A surface that mixes greasy and charged side chains poses a double problem: a partner must cover the nonpolar groups without stranding the charges between them. The site considered here, on DNA polymerase III subunit beta from Gammaproteobacteria, is such a surface, and the partner is a 69-residue helical minibinder. All structures and outcomes below are computed predictions, not measurements.

Target sequence: MSKQSTTQATSLFIKEVKREFSIQRVLMFGSRVRGDEHGESDIDLAVLMEEASGDFFSLKMKLDDIAYDILLETGMRIQALPIWQNEWQQPERYSNPYLIKNIQREGVAL

Starting binder: MESFLLKMGKELKEAGYSKEEIFKALREAVKPERKSVIKQISPGGEQTPELQEQYDELEDQFYEAVKEL

A model of the two together, with the target as the first chain:
């Protein structure tokens, strides 16, 4: 099975997410942006929500369900991370500020 | 060492279930553990390297099982 393009998989993911959720934008980050991916590296996507805060557990489960559908259809593995505006605007207030700061520095808007 | 998910996928394939049916079954089989792990990891709480590794390993097992479909 030939490998599907990163663009096709991410476009499908964004389309499905926008049908169910009000998002500000999606940023690609991680190894594929840095250029140090290994063979079957994941596509890491940060999903910036319009809301100030939300329920991580509920949204993460729903985003992963969409990612699983994309995996079946394209063979591309997406790992989605929901980020709300409170975390995005004030990373130092959260336990993992370096992750958010790395996405802000290196992330590529899709 | 063969994960439970990989074994389940192979057994269902041998039983004649379609790729989509097997995929759905694997998603349901992993769901309880995924709920548990995701509940323990929180961007505003205790995201330790150990919990992140646990989440990543579970995702790897699922991916490995799906790759064999």

The binder meets a largely helical face of the target, mainly through its own helices 2 and 3. Each mutant is made from the best design so far, called the reference, and compared with it.

D56N removes a charge from binder helix 3, where Asp56 only grazes target Arg77 and Gln79. The ranking is essentially unchanged, and the reference stays. Asn56 finds no lasting partner, so this marginal contact seems to matter little.

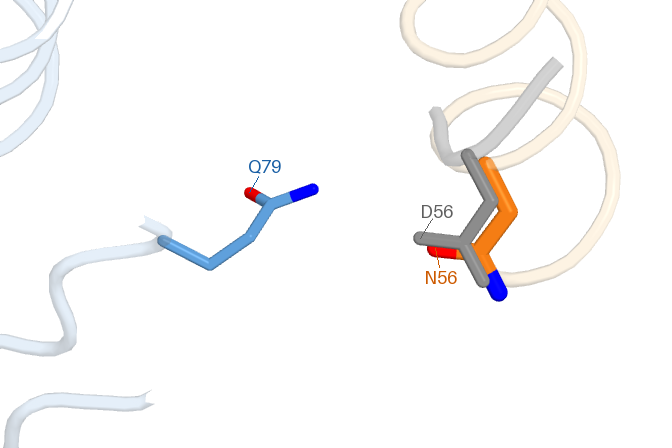
D56N near target Gln79, with the old side chain in gray, the new one in orange and target residues in blue. These views use one predicted model apiece and draw its polar contacts as dashes; only those that persist from model to model count as bonds in the text.

K19M+E59A alters Lys19 in helix 2, which rests on target Leu72, and Glu59 in helix 3, which hydrogen-bonds to target Tyr68. The mutant is a poorer predicted binder and is dropped. Its placement is uncertain; alanine cannot supply that hydrogen bond, but either substitution could be responsible.

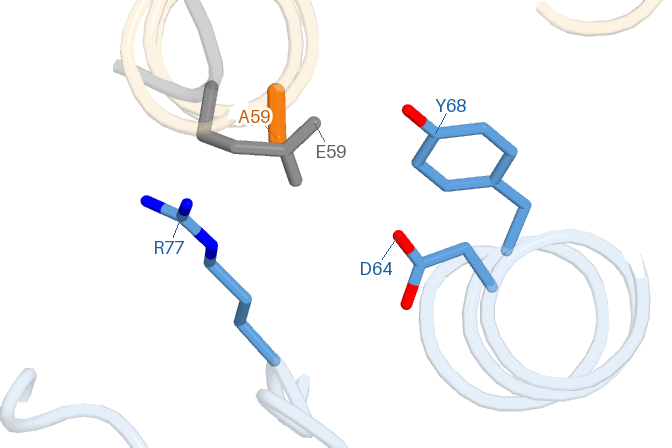
E59A beside target Asp64, Tyr68 and Arg77.

Q52L puts a nonpolar side chain in helix 3, where Gln52 has no persistent contact. By the model, the mutant is far more likely to bind, and it becomes the reference. Leu52 lies against target Phe56, and the binder shifts: its Gln47 reaches target Phe56 and Phe57, and its Val30 meets target Tyr68, while its Arg34 leaves target Asp64 and Tyr68. Covering aromatic surface with leucine plausibly drives the gain, together with the new seating.

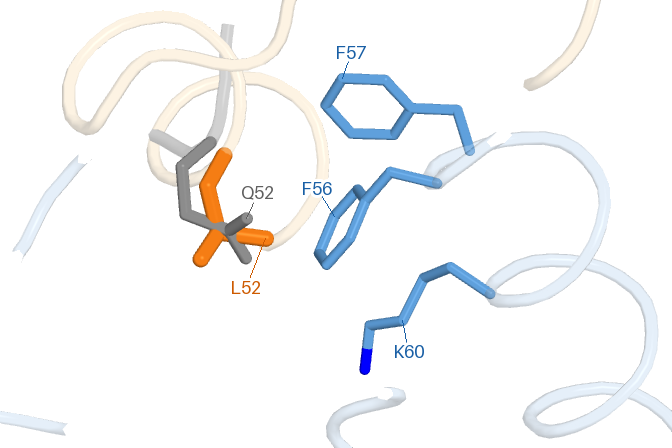
Q52L with target Phe56, Phe57 and Lys60, the old binder laid onto the new pose.

R27Q+T48A changes helix 2 and the following loop. Arg27 forms salt bridges to target Asp65 and Asp69, hydrogen-bonds to the Asp65 backbone and lies on Tyr68; Thr48 merely brushes target Ser95. The pair is computed to be strongly unfavorable and is discarded. No reliable pose emerges. Losing the arginine's charge is the likelier cause, though it is not tested alone.

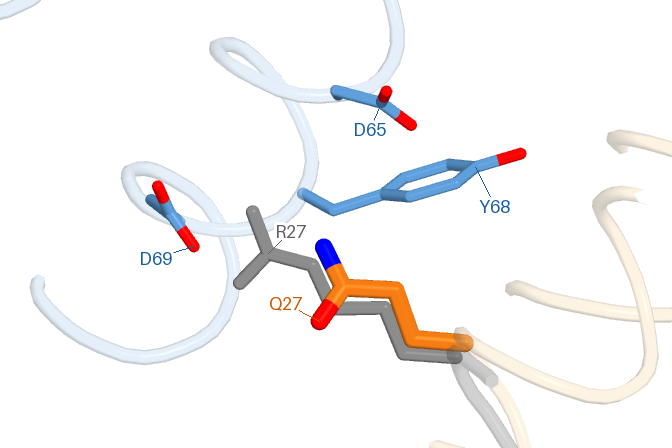
R27Q with target Asp65, Tyr68 and Asp69.

K31R keeps the positive charge at a helix 2 position that just reaches target Asp65. It ranks lower, so Lys31 stays. Arg31 makes a salt bridge to Asp65, and binder Arg34 regains one to target Asp64, but binder Phe23, Arg27 and Val30 lose contacts with target Leu71, the Asp65 backbone and Tyr68, respectively. The new ion pairs may not repay that disturbance.

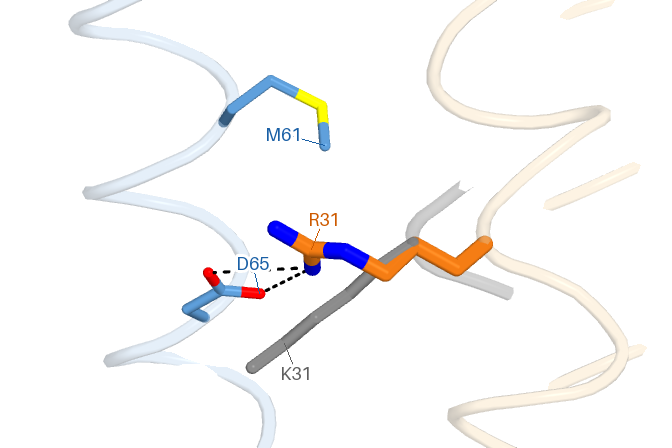
K31R beside target Met61 and Asp65.

F23I+Y55I replaces two aromatic rings. Phe23 in helix 2 covers target Tyr68, Leu71 and Leu72, while Tyr55 in helix 3 lies across target Phe57, Lys60, Met61 and Asp64 and hydrogen-bonds to Asp64. The mutant is a much poorer predicted binder and is not kept. The model cannot place it with confidence. Isoleucine probably lacks the reach of a ring, at one position or both.

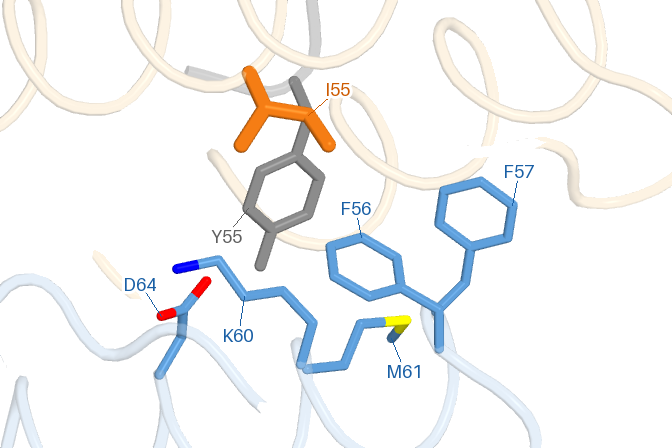
Y55I among target Phe56, Phe57, Lys60, Met61 and Asp64.

K31N+I38S shortens two helix 2 residues: Lys31, at the edge of target Asp65, and Ile38, which touches target Phe57 and Met61. The pair is predicted to be harmless but no improvement, and the reference stands. Asn31 still grazes Asp65, and Ser38 keeps only Phe57. Binder Ile41 now reaches that ring too, perhaps compensating.

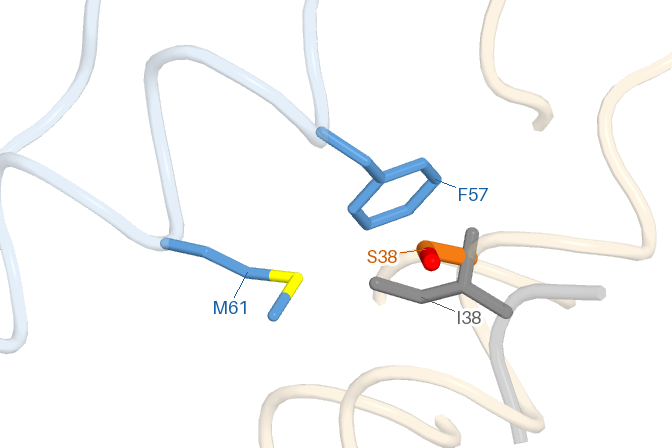
I38S beside target Phe57 and Met61.

Y55R+Y63F changes two helix 3 tyrosines: Tyr55, on the target patch from Phe57 to Asp64, and Tyr63, against target Tyr68, Leu71 and Arg77. The mutant ranks far lower and is set aside. It has no dependable pose. Arginine would trade a ring for a positive charge near target Lys60, but the hydroxyl lost at position 63 may also count.

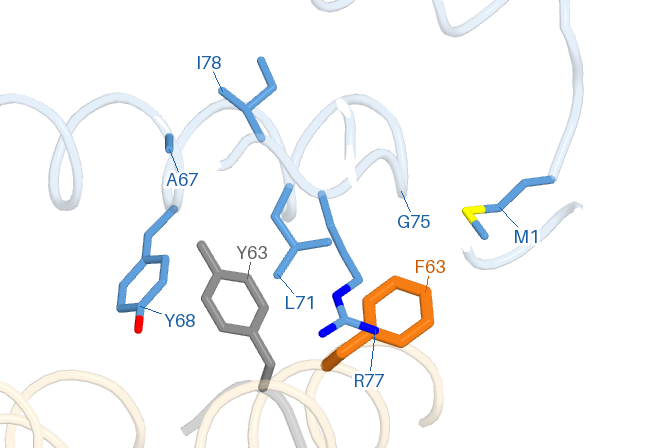
Y63F with target Tyr68, Leu71 and Arg77 among its neighbors.

K39E reverses a charge in helix 2, where Lys39 no longer has a steady partner. The effect is computed to be neutral, and the substitution is not adopted. Glu39 also stays clear of the target, which probably explains the indifference.

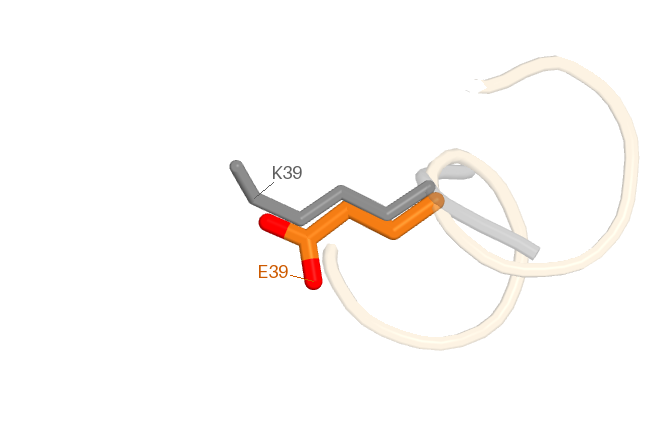
K39E, with no target residue close enough to be drawn.

D60K reverses the charge of Asp60 in helix 3, the salt-bridge partner of target Arg77. It is predicted to be very harmful, and Asp60 is retained. No trustworthy pose remains. Because this substitution is made alone, the inference is fairly direct: an attraction to Arg77 presumably becomes a repulsion.

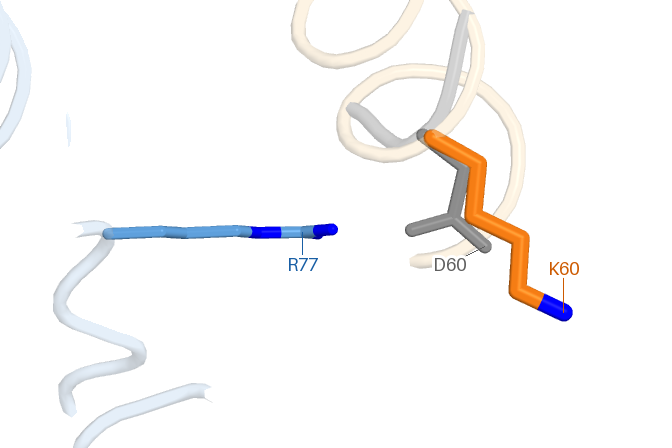
D60K facing target Arg77, the mutant laid onto the pose of the reference.

R34L+E59Q removes two charges. Arg34 in helix 2 lies on target Met61 and hydrogen-bonds to its backbone; Glu59 touches and hydrogen-bonds to target Tyr68, close to the like-charged Asp64. The pair is computed to be favorable and becomes the reference. Leu34 keeps the Met61 contact, and Gln59 hydrogen-bonds to both Asp64 and Tyr68. An amide can donate a hydrogen bond where a carboxylate repels, and leucine suits methionine, but the two contributions cannot be separated.

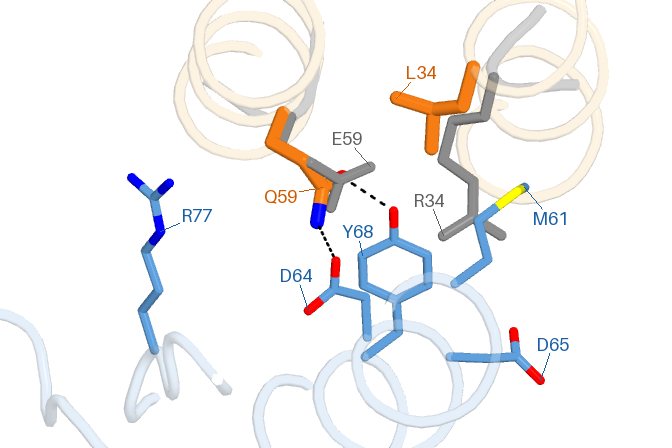
R34L+E59Q with target Met61, Asp64, Asp65, Tyr68 and Arg77.

Q47R alters the loop residue that rests on target Phe56 and Phe57 and hydrogen-bonds to Ser95. The mutant ranks about level, so Gln47 stays. Arg47 keeps both rings and exchanges Ser95 for a salt bridge to target Glu87 and a hydrogen bond to Tyr94. Such links at the rim may gain little over contact with water.

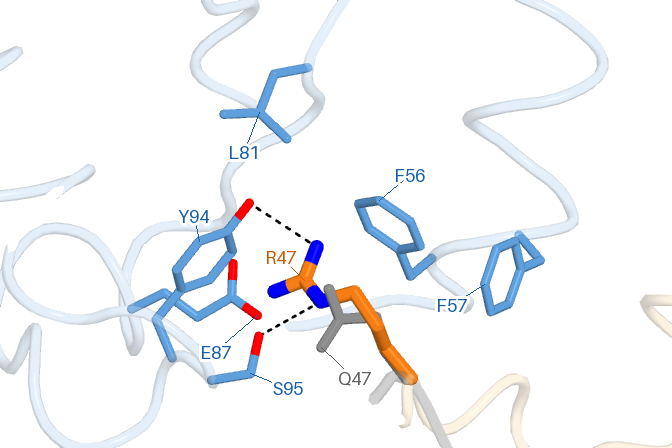
Q47R with target Phe56, Phe57, Glu87, Tyr94 and Ser95.

Q47E+L51R changes the same Gln47 along with Leu51 in helix 3, which touches target Phe57. Predicted binding hardly moves, and the reference is unchanged. Glu47 preserves the glutamine's contacts and adds target Tyr94, while Arg51 only skims Phe57. Position 47 seems to accept either charge when the side chain still covers the rings.

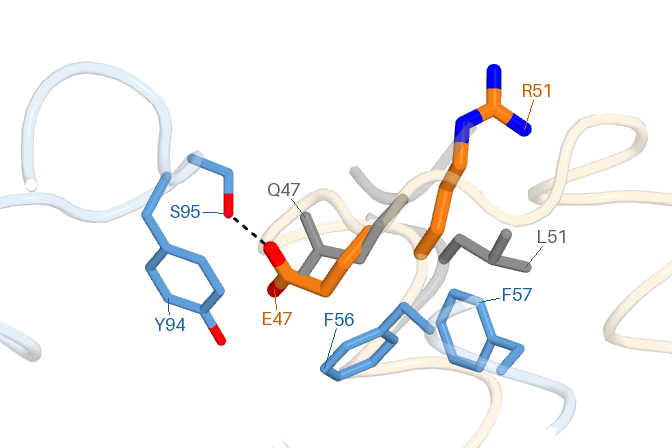
Q47E+L51R with target Phe56, Phe57, Tyr94 and Ser95.

Y55F+F62L removes the hydroxyl with which Tyr55 bonds to target Asp64, and the ring of Phe62, also in helix 3, which meets target Tyr68. The model finds the mutant far less likely to bind, and it is dropped. Phe55 stays on the nonpolar patch without the hydrogen bond, Leu62 loses touch with the target, and the binder shifts. Either loss could account for the decline.

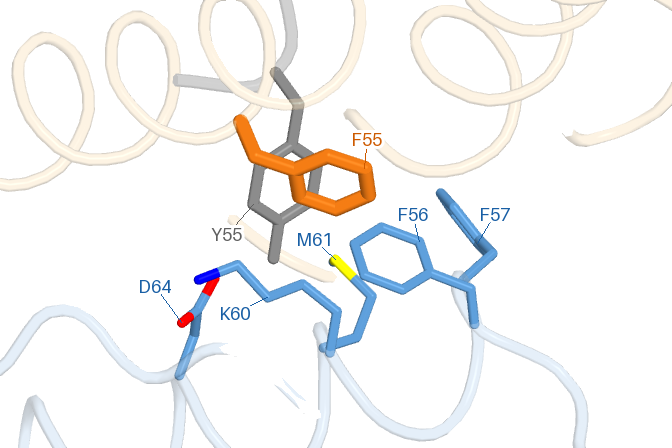
Y55F among target Phe56, Phe57, Lys60, Met61 and Asp64.

Q59F+Y63F places phenylalanine where Gln59 bonds to target Asp64 and Tyr68, and where Tyr63 meets target Tyr68, Leu71 and Arg77. The pair ranks much lower and is not carried forward. The pose is unresolved. A ring cannot replace the amide's hydrogen bonds, although Y63F, present in an earlier steep decline, is also suspect.

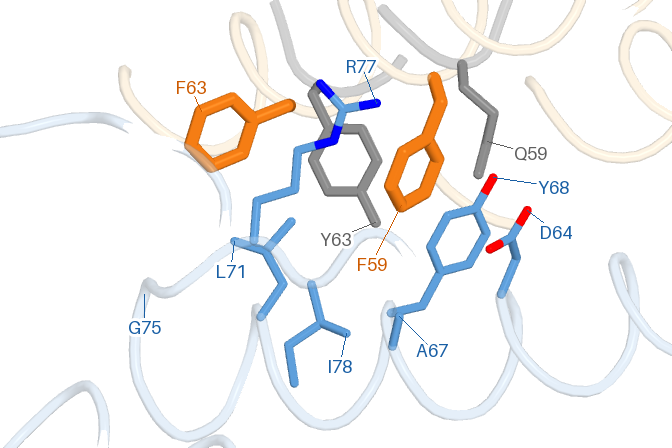
Q59F+Y63F with target Asp64, Tyr68, Leu71 and Arg77.

Q59K offers a positive charge in place of the amide that links target Asp64 and Tyr68. It is computed to be unfavorable, and Gln59 remains. Lys59 forms a salt bridge to Asp64 and a hydrogen bond to target Gln79, but gives up Tyr68 and approaches target Lys60. With both charges nearby on the target, a neutral polar group appears to fit better.

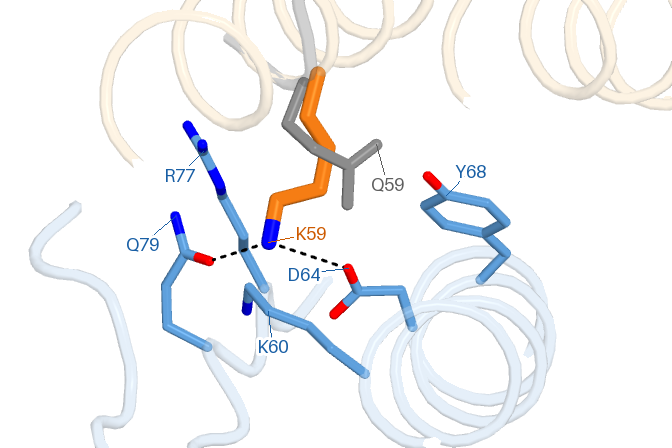
Q59K with target Lys60, Asp64, Tyr68, Arg77 and Gln79.

P32K+K39E changes two helix 2 residues that have no steady target contact. The mutant is a better predicted binder and becomes the reference. Neither new side chain engages the target, so the contacts do not explain the gain. Removing proline may steady the helix, and K39E was neutral in an earlier reference, but P32K is never tested alone.

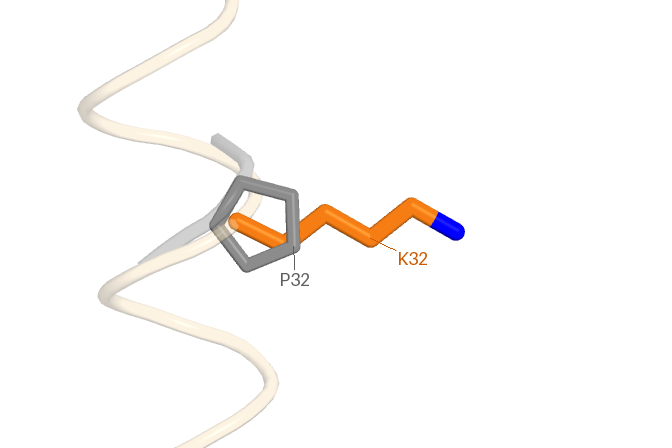
P32K, with no target residue near enough to appear.

K35M+L52F replaces Lys35 in helix 2, which lies on target Met61, and Leu52, now against target Phe56 and Phe57. The ranking is much the same, and the reference holds. Met35 and Phe52 keep the same partners, suggesting that these positions tolerate different ways of supplying nonpolar surface.

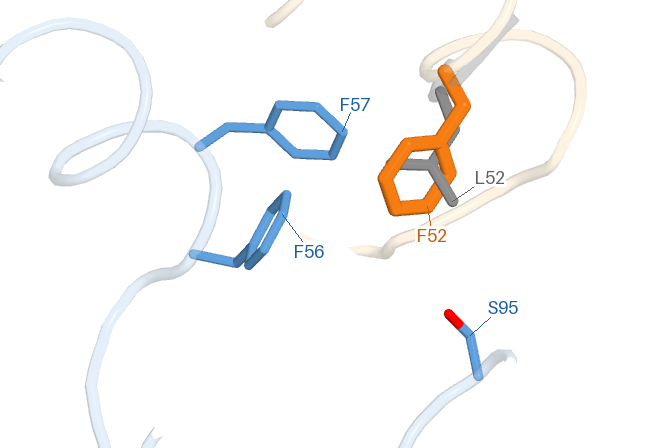
L52F with target Phe56, Phe57 and Ser95.

The best design overall carries P32K+R34L+K39E+Q52L+E59Q. It ranks far above the starting binder, and its interface is predicted with confidence.

Final binder: MESFLLKMGKELKEAGYSKEEIFKALREAVKKELKSVIEQISPGGEQTPELLEQYDELQDQFYEAVKEL

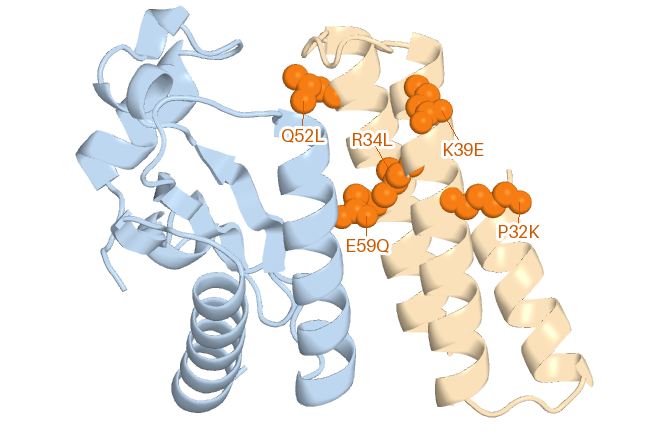
The final complex, with the target in pale blue, the binder in pale orange and the side chains that differ from the start as orange spheres.

For this target, the predictions favor nonpolar cover over Phe56, Phe57 and Met61, above all from leucine or a similar hydrophobe at binder position 52, with Leu34 alongside Met61. They favor keeping binder Tyr55 against target Asp64, and binder Phe23, Phe62 and Tyr63 around target Tyr68 and Leu71, although these rings are only ever replaced in double mutants. The preferred polar partners are an acid at binder position 60 for target Arg77, a neutral amide at 59 for target Asp64 and Tyr68, and probably arginine at 27 for target Asp65 and Asp69.

Binder positions 38, 47, 51 and 56 appear more forgiving, and helix 2 may do better without its proline. The predictions argue against lysine at 59 or 60, arginine at 31, shrinking the aromatic side chains, and adding a salt bridge at the expense of the packing and hydrogen bonds around it.